# Antibody variants against a Bradyrhizobium head-tail adaptor protein

The target is a head-tail adaptor protein from Bradyrhizobium, or possibly one domain of it.

Target sequence: MSAKVRRVATVNSGRGLRWPSKQPAEVLDFAIDWTARLEGDAIASSAFVVPPGVTAASSSRSARETVVWLAGGVDRGSYLVVNRITTTAGREMRQAVRIRIRARSRQ

Starting antibody Fv: VH: QVQLVQSGAEVKKPGSSVKVSCKASGGTYITLPSHWVRQAPGQGLEWMGIIYFKTGKTYYNQRFKGRVTITADESTSTAYMELSSLRSEDTAVYYCARTFGDEDTDNFTYVWGQGTLVTVSS VL: DIVMTQTPLSLSVTPGQPASISCRSSQSLLTIAGANLLHWYLQKPGQSPQLLIYEASNRASGVPDRFSGSGSGTDFTLKISRVEAEDVGVYYCMQQRGFKYTFGQGTKLEIK

The two are predicted to dock like this:
């Protein structure tokens, strides 16, 4: 088995994030690495809010990462996905990540 | 398996200070924020404050009006709580409490220390 | 401050019978991620508190399934389906929303 490719957006203060694009028919996992914003805290719960046109097929979390499986979207679309978390110390935090839908590479 | 071990009981005079330690030991764990809670004899639980080991950030219950100082040493996984200007009503058992997690299993355990009796008497 | 109110403050139960403890908060404990930051602790005589239920309804590791939690927002309930002698102690609810945590007054559970 080859090395696993991961689509991870790494959280930093005050900047918007993007994931690699997906094709409309693909159902792929996308992750957010919260480590820098957690400051030694840990994720206790997570919810993803997706805009119309894209579906969150499932989601999960670890101590420092959240994952969503995204489906759908129309070619050339751009969607802002919001992850909301609660930490073990009671912090409530959110992070937006952009996902673009592309049927194929455009030059 | 993970344990929080606190320093021993203390007897103090009014106006003095006390510093209680809380060290984590046993197992593999993520160092997460540590809380301090006290319980006066026959009374319920009262939250005192929290410290984040990585940054040293602290948040306190304002009922103590700056008499509480919480510190931590990440290298030894030890938190400290110091209460100054002691009064007889500060007689209580002082607990540390901490959430522990294992990065590999995503499981979290909430653990309390054994408690430290602080008696304030003239 | 978020005020936590427990009822009843004392409960005497015959072994094998159910018990129910209510906890009400002055503000919603439901977070933006959909979790209720309300926890239940049991302090058995002479012991430090131990976690029973976290985030309103999740049983802590090693806690018997006769313990269950429910509720959302401002009203929460701890239920013991069948009380046993080892369940004696004081039960506390605690809110963890934000950094200023508060406990309910405690509910003393006794067998008889």
């Amino acid at each position: 088995m080859s090395a696993k490719v991961r689509r991870v957006a790494t959280v930093n203060s005050g900047r918007g994030l993007r994931w690699p694009s997906k094709q409309p028919a693909e159902v792929l996992d996308f992750a957010i690495d919260w480590t820098a914003r957690l400051e030694g805290d840990a994720i206790a719960s997570s919810a993803f809010v997706v805009p119309p046109g894209v579906t969150a097929a499932s989601s999960s979390r670890s101590a420092r990462e959240t994952v969503v499986w995204l489906a759908g979207g129309v070619d050339r679309g751009s969607y802002l996905v919001v992850n909301r978390i609660t930490t073990t110390a009671g912090r409530e935090m959110r992070q937006a990540v952009r996902i673009r839908i592309r049927a194929r590479s455009r030059q | 398996q993970v344990q929080l071990v606190q320093s021993g009981a203390e007897v103090k005079k009014p106006g003095s200070s006390v510093k209680v330690s809380c060290k984590a030991s046993g197992g593999t764990y993520i160092t997460l924020p540590s809380h301090w809670v006290r319980q006066a004899p026959g009374q319920g639980l009262e939250w005192m404050g929290i410290i984040y080991f990585k940054t040293g950030k602290t948040y306190y219950n304002q009922r103590f009006k700056g008499r509480v100082t919480i510190t931590a040493d990440e290298s030894t996984s030890t938190a400290y709580m110091e209460l100054s200007s002691l009064r007889s009503e500060d007689t209580a058992v002082y607990y540390c409490a901490r959430t522990f997690g294992d990065e590999d299993t995503d499981n979290f355990t909430y653990v309390w220390g054994q408690g430290t009796l602080v008696t304030v008497s003239s | 401050d978020i005020v936590m109110t427990q009822t009843p403050l004392s409960l005497s139960v015959t072994p094998g019978q159910p018990a129910s403890i209510s906890c009400r908060s002055s503000q919603s404990l439901l977070t933006i991620a959909g979790a209720n930051l309300l926890h239940w602790y049991l302090q058995k005589p002479g012991q430090s508190p131990q976690l029973l239920i976290y985030e309103a309804s999740n049983r802590a590791s090693g806690v018997p399934d006769r313990f269950s939690g429910s509720g959302s927002g401002t009203d929460f309930t701890l239920k013991i389906s069948r009380v046993e002698a080892e369940d004696v102690g004081v039960y506390y609810c605690m809110q963890q929303r934000g950094f200023k945590y508060t406990f309910g007054q405690g509910t003393k559970l006794e067998i008889k």

The site spans strands and loops at target residues 38–47, 61–64 and 84–94. Small residues such as A42, T86, T88, A89 and G90 lie among charged ones, including E39, R64, R91 and E92.

Binder residues are labelled HC (heavy chain) or LC (light chain), and unlabelled residues belong to the target. Numbering is sequential along each chain. All structures and outcomes come from computation, not experiment. Each step is compared with the incumbent, the best design so far.

## 1. LC G98Y and LC Y101K

The variant with LC G98Y and LC Y101K looks like a far worse predicted binder than the starting design, which stays. LC G98 originally grazes A89 and G90, while LC Y101 hydrogen-bonds to the A89 backbone. The variant cannot be placed reliably. Crowding by the new tyrosine or an awkward lysine charge could be responsible.

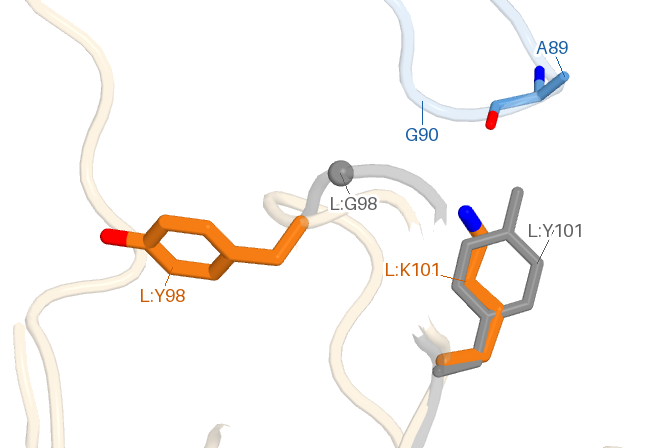
LC G98Y and LC Y101K are overlaid on the earlier pose near A89 and G90, with old side chains gray, new ones orange and target residues blue. The close-ups each come from a single predicted structure, whose polar contacts are dashed; some don't hold up in repeat predictions, and the text doesn't count them.

## 2. LC I32F and LC R97Y

For predicted binding, LC I32F with LC R97Y is very harmful, and both are dropped. In the incumbent, LC I32 rests against R84, E92 and M93 and makes a backbone hydrogen bond with E92, which also forms a salt bridge with LC R97. No dependable pose emerges for the variant. Tyrosine cannot supply that charge, and phenylalanine may fit poorly, but neither effect is isolated.

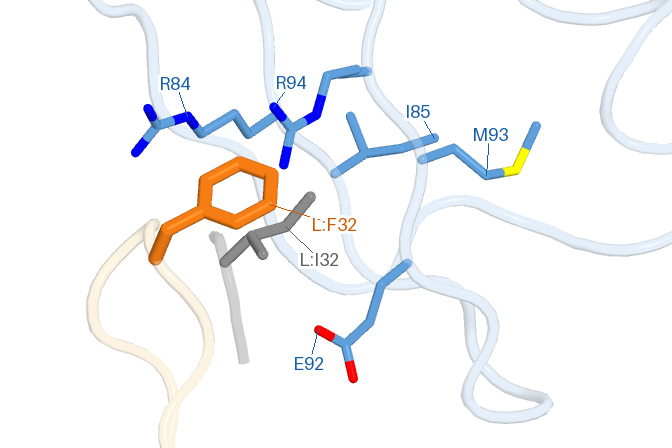
LC I32F is overlaid on the earlier pose beside R84, E92 and M93.

## 3. LC T31N

Swap in LC T31N and the design ends up a much weaker predicted binder, so threonine stays. LC T31, in CDR-L1, hydrogen-bonds to T86 and sits against T86 and E92. Asparagine's contacts are uncertain. It can also form hydrogen bonds, so threonine's compact, branched shape and the placement of its hydroxyl probably matter.

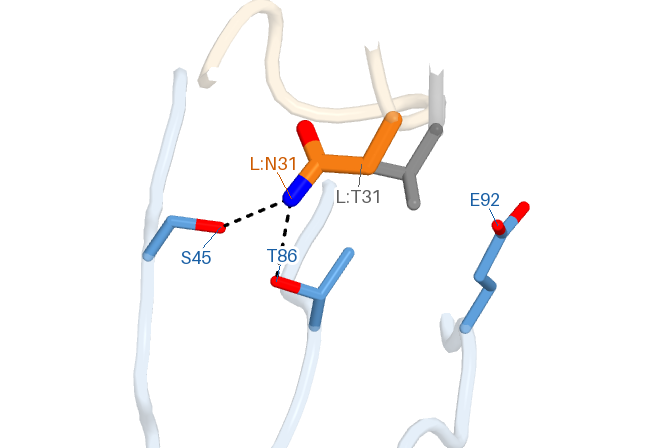
LC T31N is shown with S45, T86 and E92.

## 4. HC T99V

With HC T99V, modelled engagement of the target intensifies, and this variant becomes the incumbent. The CDR-H3 residue lies against T88 both before and after. Valine keeps threonine's shape but replaces its hydroxyl with a methyl, which may suit a contact based on packing.

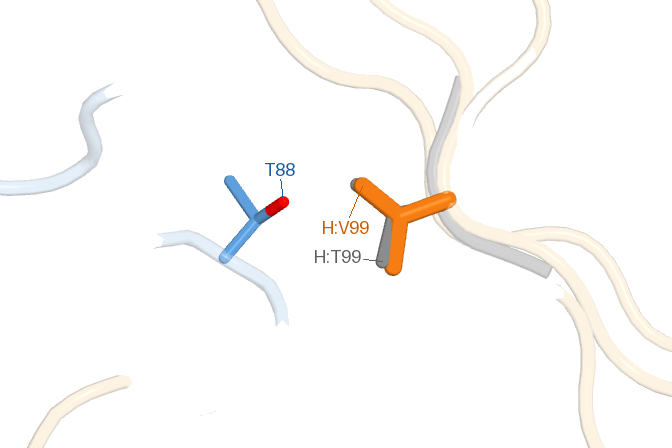
HC T99V is shown beside T88.

## 5. LC T31N and LC A33L

Together, LC T31N and LC A33L greatly weaken predicted binding, and neither is kept. LC A33 nestles against R84 and I85, where leucine may be too large, although the variant has no trustworthy pose. LC T31N was already very damaging alone, so this step says little about leucine.

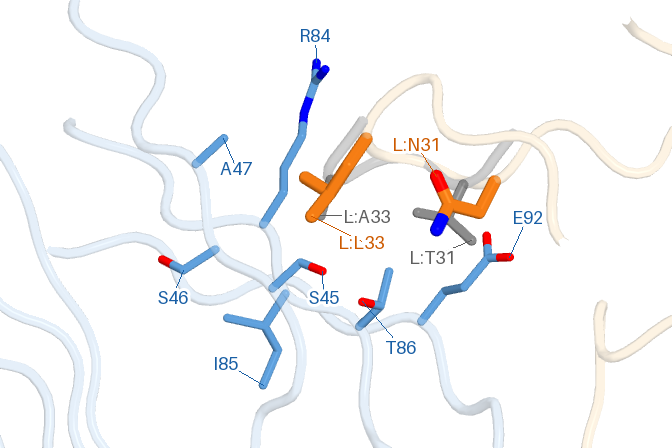
LC A33L and LC T31N appear with R84, I85, T86 and E92.

## 6. HC D106L and LC E55Q

Compared with the incumbent, HC D106L with LC E55Q produces looser computed binding, and the pair is set aside. HC D106 only brushes R61, whereas leucine packs against R61 and S62. LC residue 55 skims A44 in either form. These contacts do not explain the decline, though removing two negative charges might lessen attraction to the target's arginines.

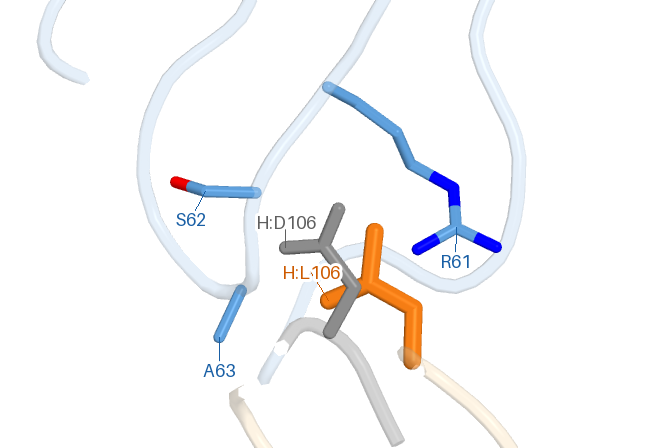
HC D106L is shown with R61, S62 and A63.

## 7. HC K57M and LC R97H

The variant carrying HC K57M and LC R97H looks like a much poorer binder in the model, so the incumbent stands. HC K57 forms a salt bridge with E39, as LC R97 does with E92. The variant's placement is unresolved. Methionine is neutral and histidine mostly so, making the loss of either charge pair a plausible cause.

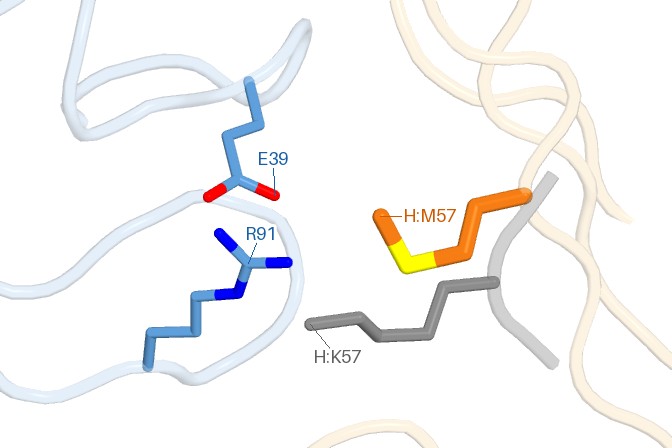
HC K57M is shown with E39 and R91.

## 8. HC L32Q and LC A33Q

For computed binding, HC L32Q with LC A33Q is severely harmful, and both are discarded. HC L32 lies against D41 and A42, and LC A33 against R84 and I85. Long, polar glutamine may disrupt either contact, but there is no reliable pose to show which.

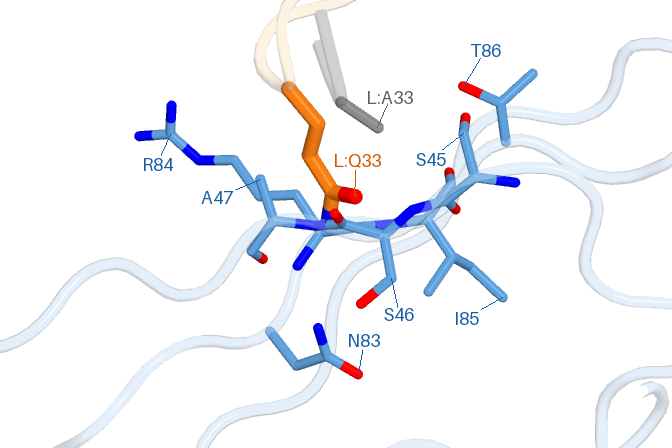
LC A33Q is overlaid on the earlier pose near S46, R84 and I85.

## 9. LC T31L

Swap in LC T31L and the design is expected to bind far more weakly, so threonine again stays. The new contacts cannot be assigned, but leucine has no hydroxyl to offer T86. With both polar and hydrophobic replacements faring badly, this position appears to need small size together with hydrogen bonding.

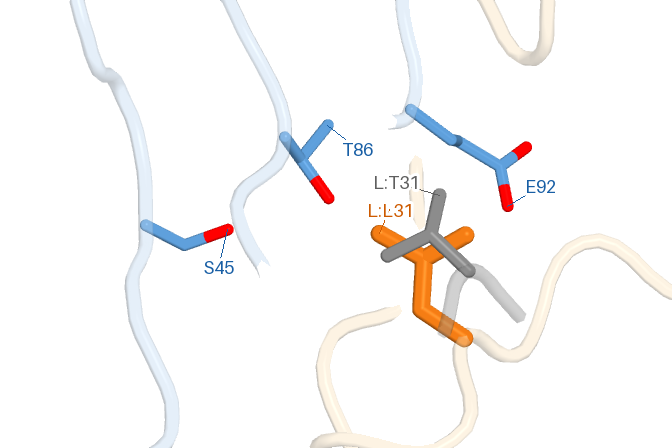
LC T31L is overlaid on the earlier pose with S45, T86 and E92.

## 10. HC L32V and LC R97D

With HC L32V and LC R97D, predicted engagement wanes sharply, and the incumbent is unchanged. The variant settles into no convincing pose. Valine may fall short of D41 and A42, while aspartate would put a negative charge where arginine paired with E92. Either could account for the loss.

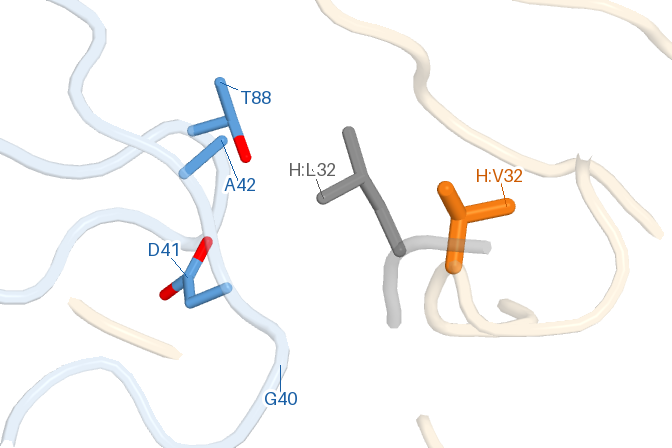
HC L32V is overlaid on the earlier pose with G40, D41, A42 and T88.

## 11. LC G98N and LC F99D

LC G98N and LC F99D together greatly strengthen predicted binding, and both carry forward. In the incumbent, LC G98 hardly reaches A89 and G90, and LC F99 has no consistent contact. Afterwards, LC N98 and LC D99 form backbone-to-backbone hydrogen bonds with G90 and A89, respectively. LC D99 also lies against R91 and forms a salt bridge with it.

Elsewhere, HC Y59 gains a hydrogen bond to R91, while HC Y52 and LC Y101 lose their contacts with A89. Backbone pairing by CDR-L3 and a matched charge probably outweigh those losses, though neither swap can be credited alone.

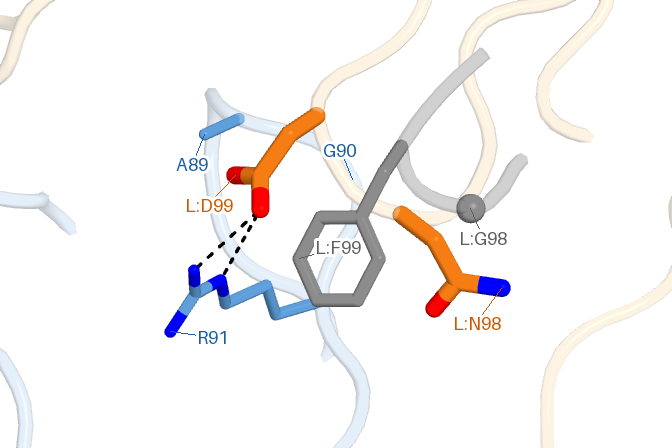
LC G98N and LC F99D are shown with A89, G90 and R91.

## 12. HC L32P and LC D99N

Relative to the incumbent, HC L32P with LC D99N produces far looser modelled binding, and neither is retained. Proline gives up leucine's packing against D41 and A42 and merely grazes G40. Neutral LC N99 loses the R91 salt bridge and the A89 backbone bond. Other losses include the HC K57 bridge to E39 and the HC Y59 bond to R91. New packing by HC I30 and HC F108 apparently fails to compensate.

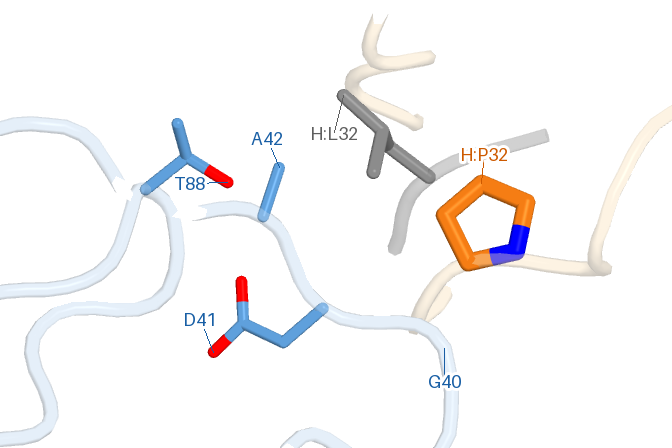
HC L32P is shown with G40, D41, A42 and T88.

## 13. HC I30R and HC G101L

The variant with HC I30R and HC G101L looks like a better predicted binder and becomes the incumbent. HC I30 only skims A42, A63 and R64, whereas arginine hydrogen-bonds to the G40 backbone. HC G101 has no stable contact, whereas leucine rests on A63. Both longer side chains may help by spanning gaps, but their shares are unknown.

New packing also joins HC L32 to T88, HC P33 to A89 and HC D106 to S62. HC V99 leaves T88, and HC E103 loses a backbone bond with A63.

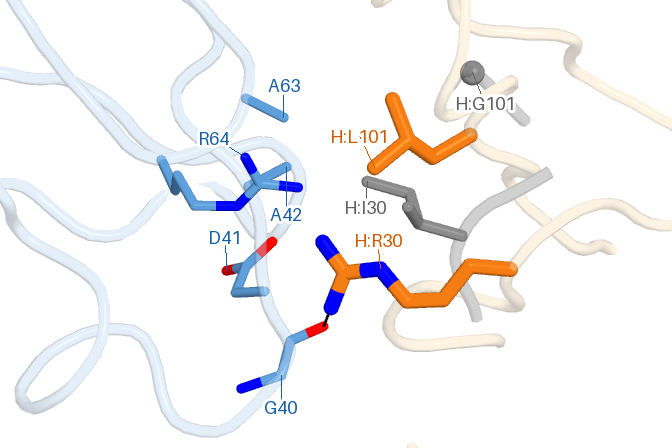
HC I30R and HC G101L appear with G40, A42, A63 and R64.

## 14. HC Y52W

With HC Y52W, computed engagement falls steeply, so tyrosine stays. HC Y52, in CDR-H2, lies against R91 and hydrogen-bonds to it. Tryptophan instead contacts G40, D41 and A89, while HC L32 loses T88 and HC P33 loses D41 and A89. The larger ring, which lacks a hydroxyl, seems to abandon R91 and displace its neighbours.

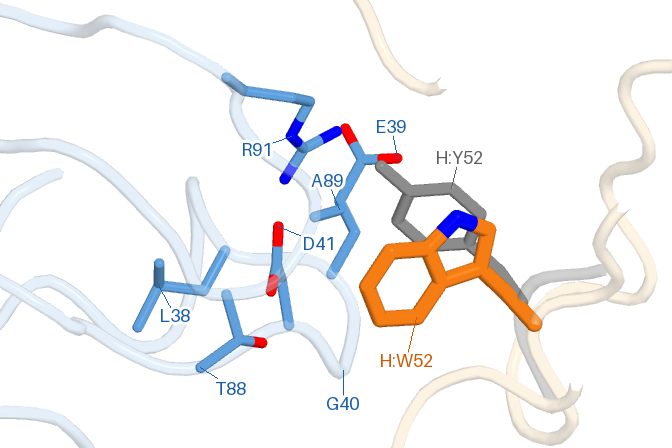
HC Y52W is shown with G40, D41, A89 and R91.

## The resulting design and the target's preferences

The best design is that of step 13, predicted to bind far better than the start. It carries HC I30R, HC T99V, HC G101L, LC G98N and LC F99D.

Final sequence: VH: QVQLVQSGAEVKKPGSSVKVSCKASGGTYRTLPSHWVRQAPGQGLEWMGIIYFKTGKTYYNQRFKGRVTITADESTSTAYMELSSLRSEDTAVYYCARVFLDEDTDNFTYVWGQGTLVTVSS VL: DIVMTQTPLSLSVTPGQPASISCRSSQSLLTIAGANLLHWYLQKPGQSPQLLIYEASNRASGVPDRFSGSGSGTDFTLKISRVEAEDVGVYYCMQQRNDKYTFGQGTKLEIK

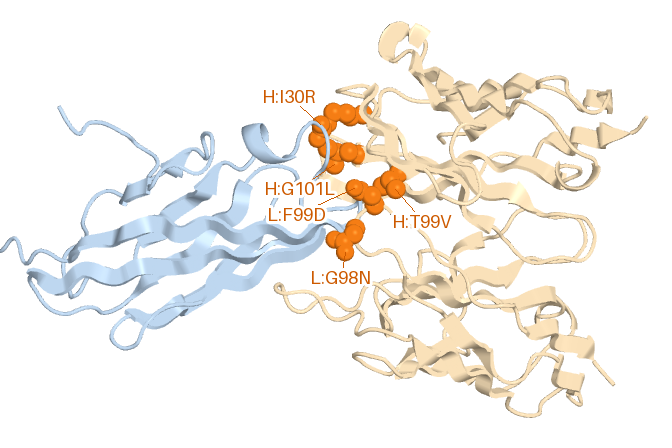
The final complex shows the target in pale blue, the binder in pale orange and side chains that differ from the start as orange spheres.

The predictions favor a binder that hydrogen-bonds to the T88–G90 backbone through LC Q96, LC N98 and LC D99, and surrounds R91 with an acid at LC 99 and tyrosines at HC 52 and HC 59. They also favor positive residues at LC 97 and HC 57, facing E92 and E39, although these charges were only changed alongside other swaps. HC E103, never varied, pairs with R64.

For close packing, the preferred residues are threonine at LC 31, isoleucine at LC 32, alanine at LC 33, leucine at HC 32 and valine at HC 99. Arginine at HC 30 and leucine at HC 101 are favored as a pair.

The clearest swaps to avoid are asparagine or leucine at LC 31 and tryptophan at HC 52. Paired swaps further argue against removing matched charges, enlarging the CDR-L1 contact residues or replacing HC L32.